The target was a bacterial copper ion binding protein, possibly a single domain of it. The site comprised a helical face and the neighbouring strand and loops.

Target sequence: MFKLNIEGMSCQHCVNTVTKILESMGNLKNIKVSLEDKAAYFEADKGGDFELIKAKVEEKGYKVTGWEEK

Starting nanobody sequence: QVQLVESGGGLAKPGGSLRLSCVATGTVGSINIMGWYRQAPGKDRELVAEIEIDGITEYADSVKGRFTISRDDAKNAVYLQMSDLKSEDTAVYYCNILDERREESGFTVYSYWGQGTRVTVSS

Backbone model:
Amino acid sequence: MFKLNIEGMSCQHCVNTVTKILESMGNLKNIKVSLEDKAAYFEADKGGDFELIKAKVEEKGYKVTGWEEK
Amino acid sequence: QVQLVESGGGLAKPGGSLRLSCVATGTVGSINIMGWYRQAPGKDRELVAEIEIDGITEYADSVKGRFTISRDDAKNAVYLQMSDLKSEDTAVYYCNILDERREESGFTVYSYWGQGTRVTVSS
């Protein structure tokens, strides 16, 4: 399971938007996005394409500050 | 946990109609967005239609004017009325919901998927 740290999610709409972006990747599973954690959580079978994920999230005005495997 | 049960798929002829249904059961919070995606053999999964809790809809260009999404919040259900079906509509159709929860740790959105229902359009 991976944790993606995200700055700029200030409201409930932001959390839903980030969730939709992650779903659009097509290869992420069990997606959960927490406003207070400032983070998204998901599974990726082959480790995920974090540079592409970062690019897509940042296109919408959020900032990806890091990621880690949990 | 939340379970999504899809139904209504099957075989249709070109020009025909099908109605897909998806019902969310279990410990459901507040479902903001409900949607239908599809995946044809050898292709990536794509958005077909989605509907927000306030009734705002979005459709893929390829289905505009032919498909209609609707939701019934009393039943936690989302529907896809498919009309004027074409062979390119052949795919497995998946239901997706974004379920909002206010937990002790705060506001969280969970994404859930159904197992899929097959639609085949052939002459």

Numbering is sequential along each chain and follows no antibody scheme. In the starting model, the nanobody's CDR3 ran along target Ile31 to Leu35, making backbone hydrogen bonds, while CDR and framework side chains met the helical residues from Gln12 to Glu23. All structures and outcomes were computed by a predictive model, and none was confirmed by experiment. Each trial mutated the best nanobody so far, the parent sequence, and was compared with it.

## Trial 1: Ile33 and Arg101

Ile33 to Phe changed a CDR1 residue lying against target Lys20, and Arg101 to Asp changed a CDR3 residue with no consistent target contact. Predicted binding was far weaker. The model could not place the variant reliably, leaving the roles of added bulk and reversed charge unresolved.

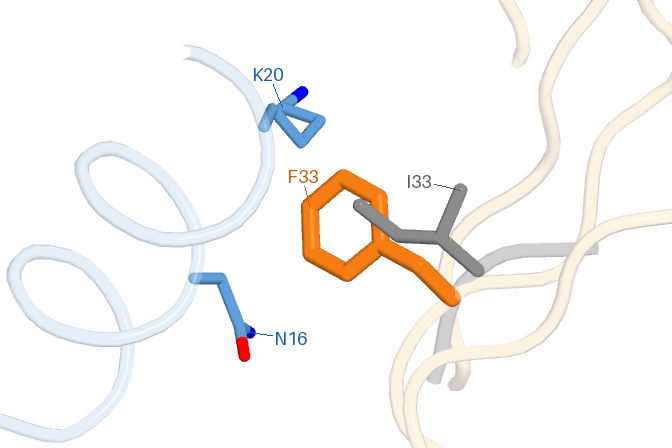
Ile33 to Phe near target Asn16 and Lys20, with the old side chain gray, the new one orange and target residues blue. Only one of the repeated predictions is pictured each time, with dashes for its possible hydrogen bonds; a bond that most other predictions lack is treated as absent in the text.

## Trial 2: Thr108 and Val109

Thr108 to Gln and Val109 to Ile were combined in CDR3. The threonine touched target Lys32, while the valine met Val15 and Thr19 and shared a backbone hydrogen bond with Val33. The pair came out far behind in the prediction. No dependable complex emerged, perhaps because larger side chains crowded the paired backbones.

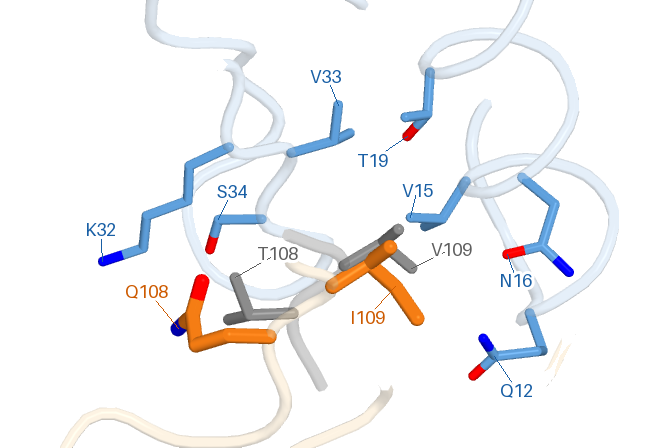
Thr108 to Gln and Val109 to Ile near target Val15, Thr19, Lys32 and Val33.

## Trial 3: Arg102 and Phe107

Arg102 to Glu and Phe107 to Leu also lay in CDR3. The arginine only grazed target Gln12, whereas the phenylalanine rested against Gln12, Val15 and Leu35, its backbone hydrogen-bonding to Leu35 and Glu36. This variant was greatly inferior by the score. Its placement was uncertain, although losing the well-connected ring seemed the likelier cause.

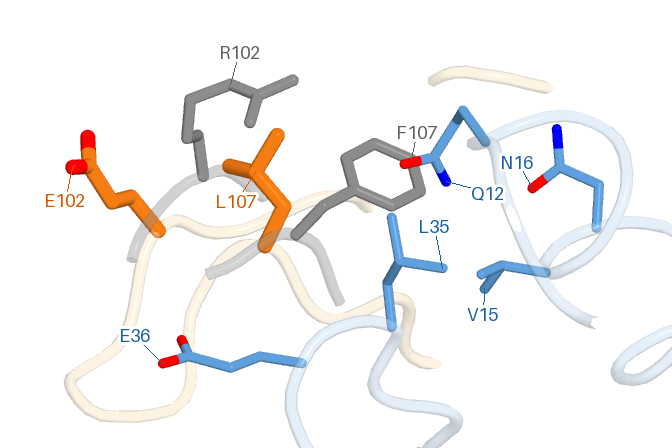
Arg102 to Glu and Phe107 to Leu near target Gln12, Val15 and Leu35.

## Trial 4: Glu50 and Leu98

Glu50 to Leu replaced a CDR2 residue salt-bridged to target Lys20, and Leu98 to Met replaced a CDR3 residue touching Thr19 and Lys20. Predicted binding was stronger, and both mutations entered the parent sequence.

Leu50 lay against target Lys20, which now formed a salt bridge with nanobody Glu52. Met98 kept leucine's contacts and also reached target Glu23. Lysine has a nonpolar stem and a charged tip, and this arrangement plausibly satisfied both, though neither mutation could be credited alone.

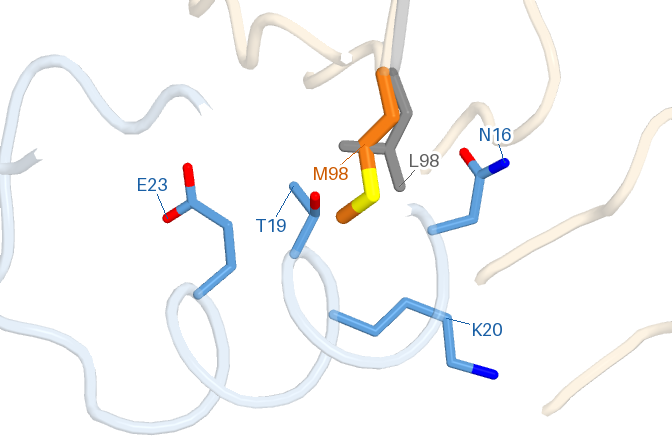
Leu98 to Met near target Thr19, Lys20 and Glu23.

## Trial 5: Phe107

Phe107 to Ile exchanged the ring touching target Gln12, Val15 and Leu35 for a branched side chain. The mutation was predicted to be very harmful. Ile107 retained only the backbone bond to Leu35. Nanobody Asn32 and Glu100 lost their interactions with target Asn16, while Ile33 gained contact with Asn16 and Glu100 with Gln12. Hydrophobicity alone apparently could not replace the ring's broad, flat surface.

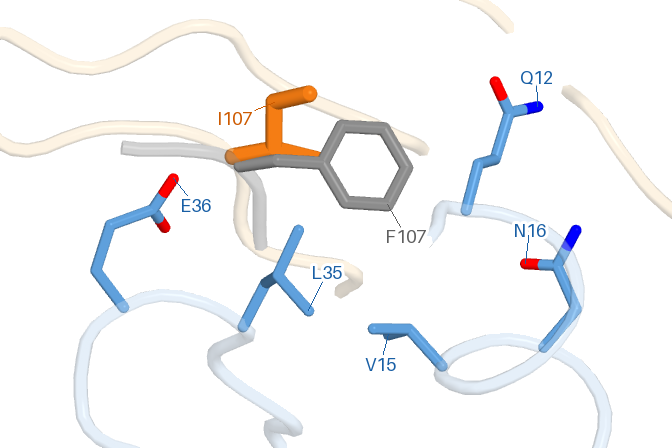
Phe107 to Ile near target Gln12, Val15 and Leu35.

## Trial 6: Phe107 and Thr108

Phe107 to Leu and Thr108 to Ser shrank the residues facing target Val15 and Lys32, respectively. The variant fell well behind in the prediction. Ser108 still touched Lys32, but Leu107 lost Val15 and the bond to Glu36. Nanobody Glu100 also lost its hydrogen bond to target Asn16. New contacts, including a salt bridge from nanobody Glu103 to Lys32, evidently did not compensate.

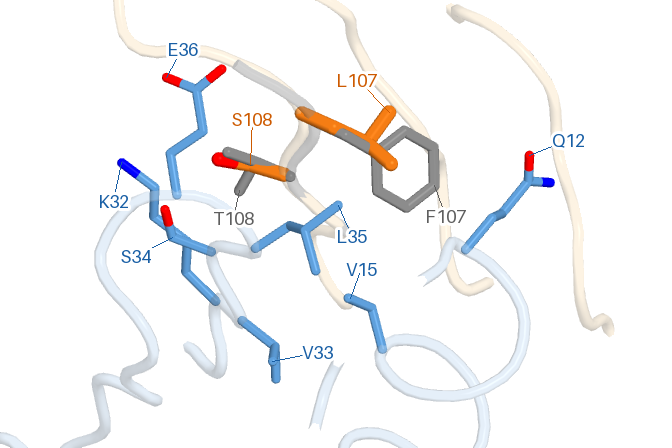
Phe107 to Leu and Thr108 to Ser near target Val15, Lys32 and Leu35.

## Trial 7: Ile33 and Glu52

Ile33 to Phe and Glu52 to Asp altered two partners of target Lys20, one nonpolar and one salt-bridged. Together they made predicted binding much weaker. Phe33 still touched the lysine, but Asp52 made no consistent contact. Aspartate, one carbon shorter, probably could not reach, although the added ring may also have contributed.

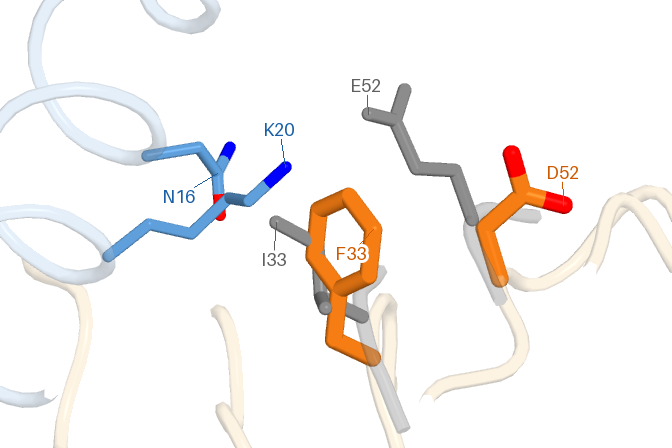
Ile33 to Phe and Glu52 to Asp near target Asn16 and Lys20.

## Trial 8: Phe107 and Ser111

Phe107 to Tyr added a hydroxyl to the ring beside target Val15 and Leu35. Ser111 to Arg enlarged a CDR3 residue hydrogen-bonded to target Glu23 and, through its backbone, Ile31. By the score, the combination was far inferior. No reliable structure resulted, so any crowding by the hydroxyl or the arginine remained conjecture.

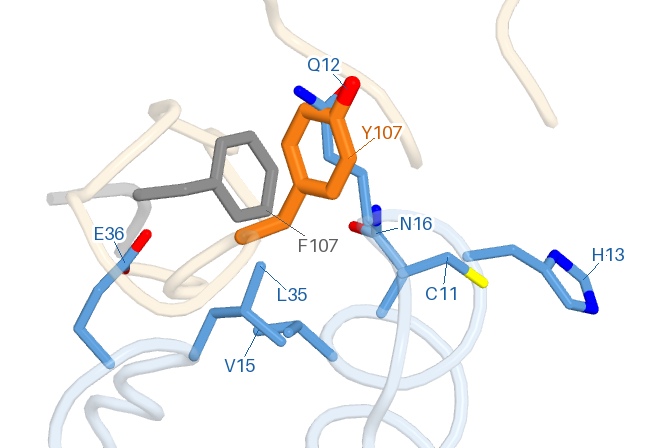
Phe107 to Tyr, with the variant laid onto the parent's pose, near target Gln12, Val15 and Leu35.

## Trial 9: Phe107

Phe107 to Arg put a charged side chain where the ring had met target Gln12, Val15 and Leu35. The prediction placed it far behind the parent sequence. The model found no convincing arrangement, presumably because a flexible cation suited this largely nonpolar patch poorly.

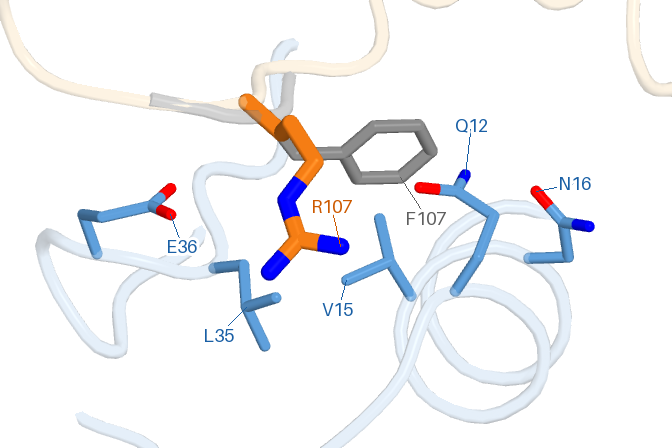
Phe107 to Arg near target Gln12, Val15 and Leu35.

## Trial 10: Thr108

Thr108 to Leu made the residue against target Lys32 larger and more hydrophobic. Predicted binding weakened sharply. Leu108 kept that contact and added Ser34, so the contacts did not explain the loss, though bulk may be unwelcome beside the target strand.

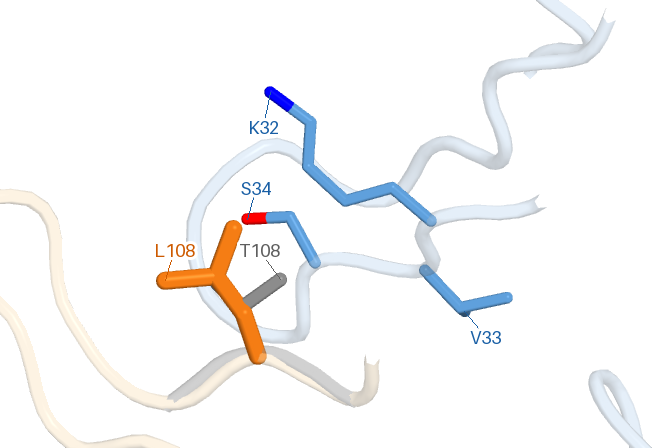
Thr108 to Leu near target Lys32, Val33 and Ser34.

## Trial 11: Phe107

Phe107 to Ala reduced the side chain touching target Gln12, Val15 and Leu35 to a methyl group. This was predicted to be severely harmful. The variant had no trustworthy placement, suggesting that backbone bonds could not hold this segment without the ring.

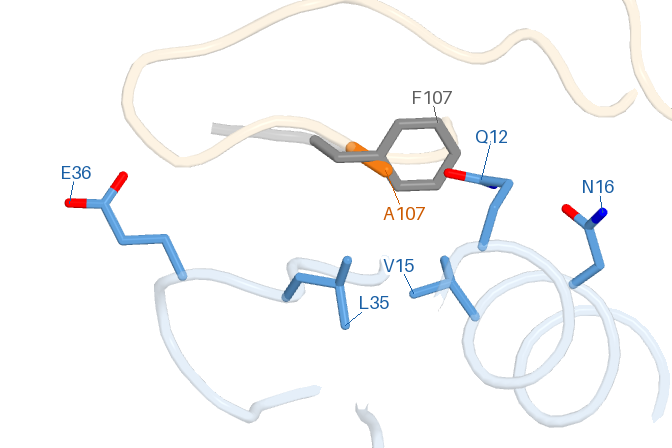
Phe107 to Ala near target Gln12, Val15 and Leu35.

## Trial 12: Thr108

Thr108 to Ala removed a hydroxyl and a methyl from the residue facing target Lys32. The variant came out ahead in the prediction and became the parent sequence. Ala108 still touched Lys32, nanobody Tyr110 gained a hydrogen bond to that lysine, and Val109 reached target Asn16. The smaller side chain may have let its neighbours settle closer, consistent with leucine's poorer result.

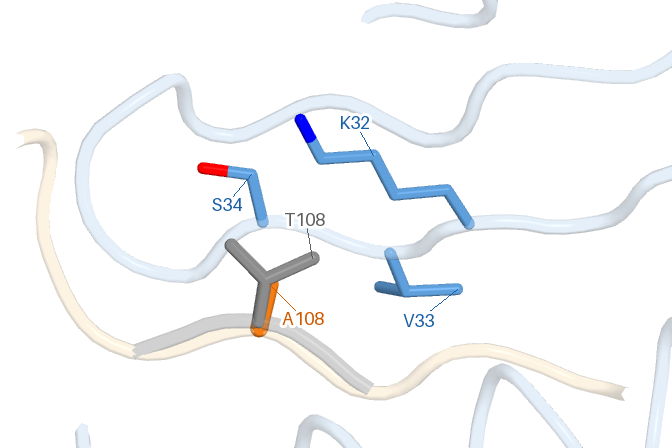
Thr108 to Ala near target Lys32, Val33 and Ser34.

## Trial 13: Val109 and Ser111

Val109 to Trp enlarged the residue against target Val15, Asn16 and Thr19, while Ser111 to Arg replaced a hydrogen-bond partner of Glu23. Much weaker binding was predicted. The complex could not be modelled with confidence. Both positions made backbone bonds to the target, which may have left little room for large side chains.

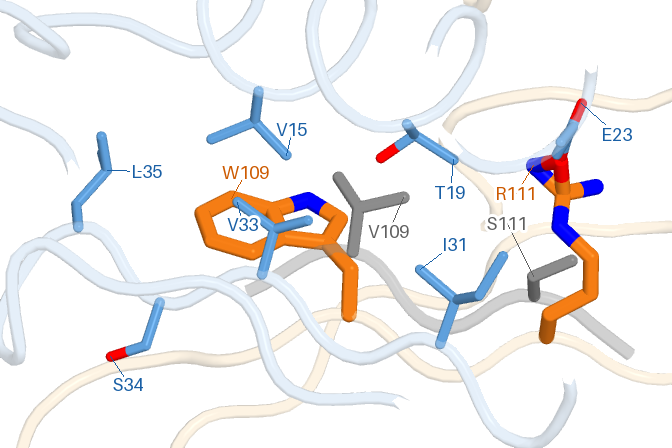
Val109 to Trp and Ser111 to Arg near target Val15, Thr19, Glu23 and Ile31.

## Trial 14: Gly106 and Val109

Gly106 to Asn changed a CDR3 residue that just brushed target Glu36, and Val109 to Ile lengthened the side chain meeting Val15, Asn16 and Thr19. The pair proved markedly inferior by the score. Its position on the target was unresolved; either lost glycine flexibility or crowding by isoleucine could have been responsible.

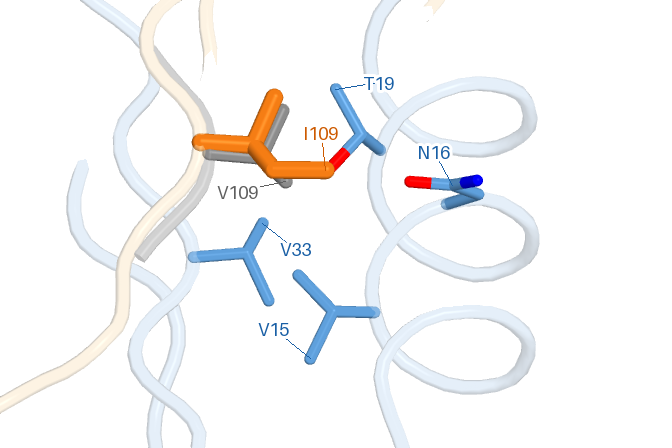
Val109 to Ile near target Val15, Asn16 and Thr19.

## Trial 15: Leu50 and Ala108

Leu50 to Ser and Ala108 to Ser made polar the residues touching target Lys20 and Lys32, respectively. The prediction rated them very harmful together. Ser50 hydrogen-bonded to Lys20 and Ser108 still touched Lys32, but nanobody Val109 lost target Asn16. Nonpolar contact may suit these lysines better, although the two effects were not separated.

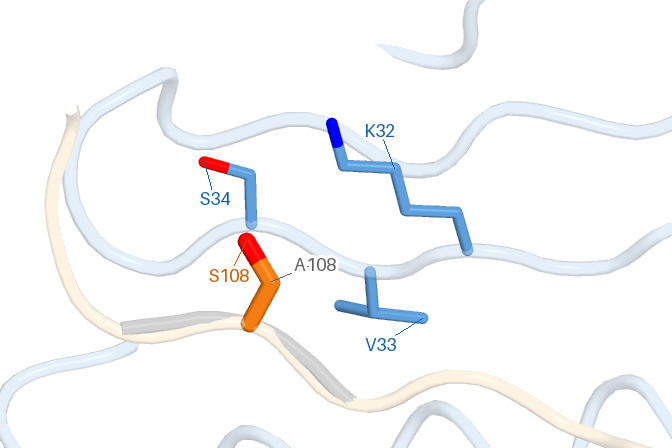
Ala108 to Ser near target Lys32, Val33 and Ser34.

## Trial 16: Leu50 and Phe107

Leu50 to Glu restored the original acid beside target Lys20, and Phe107 to Leu removed the ring from Gln12, Val15 and Leu35. This variant finished far behind in the prediction. It yielded no credible complex, and the missing ring, costly in earlier trials, could alone have explained that.

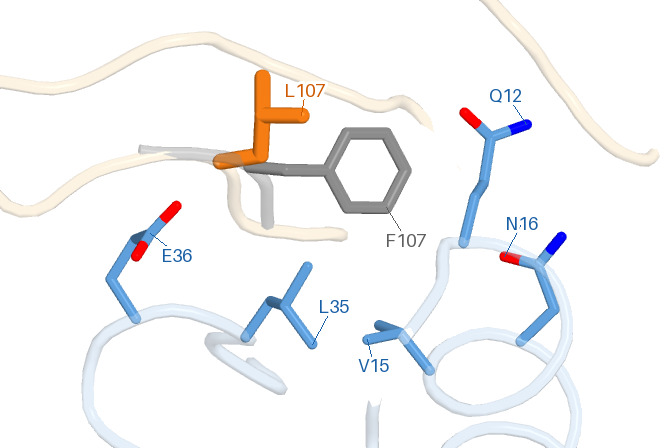
Phe107 to Leu near target Gln12, Val15 and Leu35.

## The final design and the target's preferences

The best design came from trial 12 and carried Glu50 to Leu, Leu98 to Met and Thr108 to Ala. Its interface was modelled confidently, and its predicted binding was far stronger than the starting nanobody's.

Final sequence: QVQLVESGGGLAKPGGSLRLSCVATGTVGSINIMGWYRQAPGKDRELVALIEIDGITEYADSVKGRFTISRDDAKNAVYLQMSDLKSEDTAVYYCNIMDERREESGFAVYSYWGQGTRVTVSS

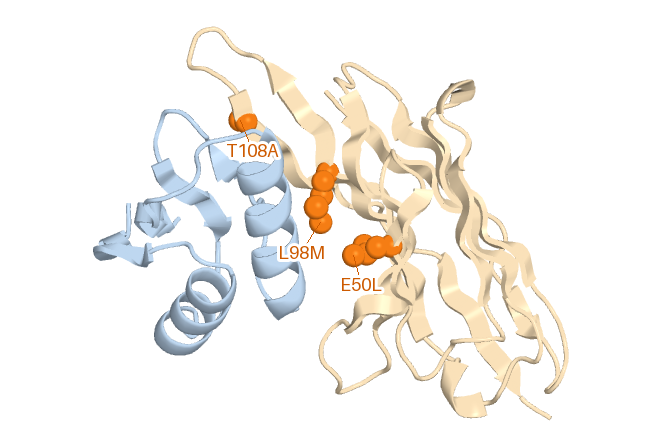
The final complex, with the target pale blue, the nanobody pale orange and the side chains that differ from the start as orange spheres.

The predictions favored a CDR3 paired with the target backbone through positions 107, 109 and 111. The clearest preferences were phenylalanine at 107, against target Gln12, Val15 and Leu35, and a small nonpolar residue at 108, beside Lys32. Compact Val109 and Ser111 were also favored, though changed only in combinations. Around target Lys20, the preferred arrangement combined nonpolar Ile33, Leu50 and Met98 with a glutamate at 52 long enough to form a salt bridge. Nanobody Arg45 and Trp113 at target Glu23, Asn32 and Glu100 at Asn16, and Tyr110 at Lys32 completed the interface but were never varied. The predictions argued against replacing Phe107, adding bulk from 108 to 111 and, less certainly, shortening Glu52.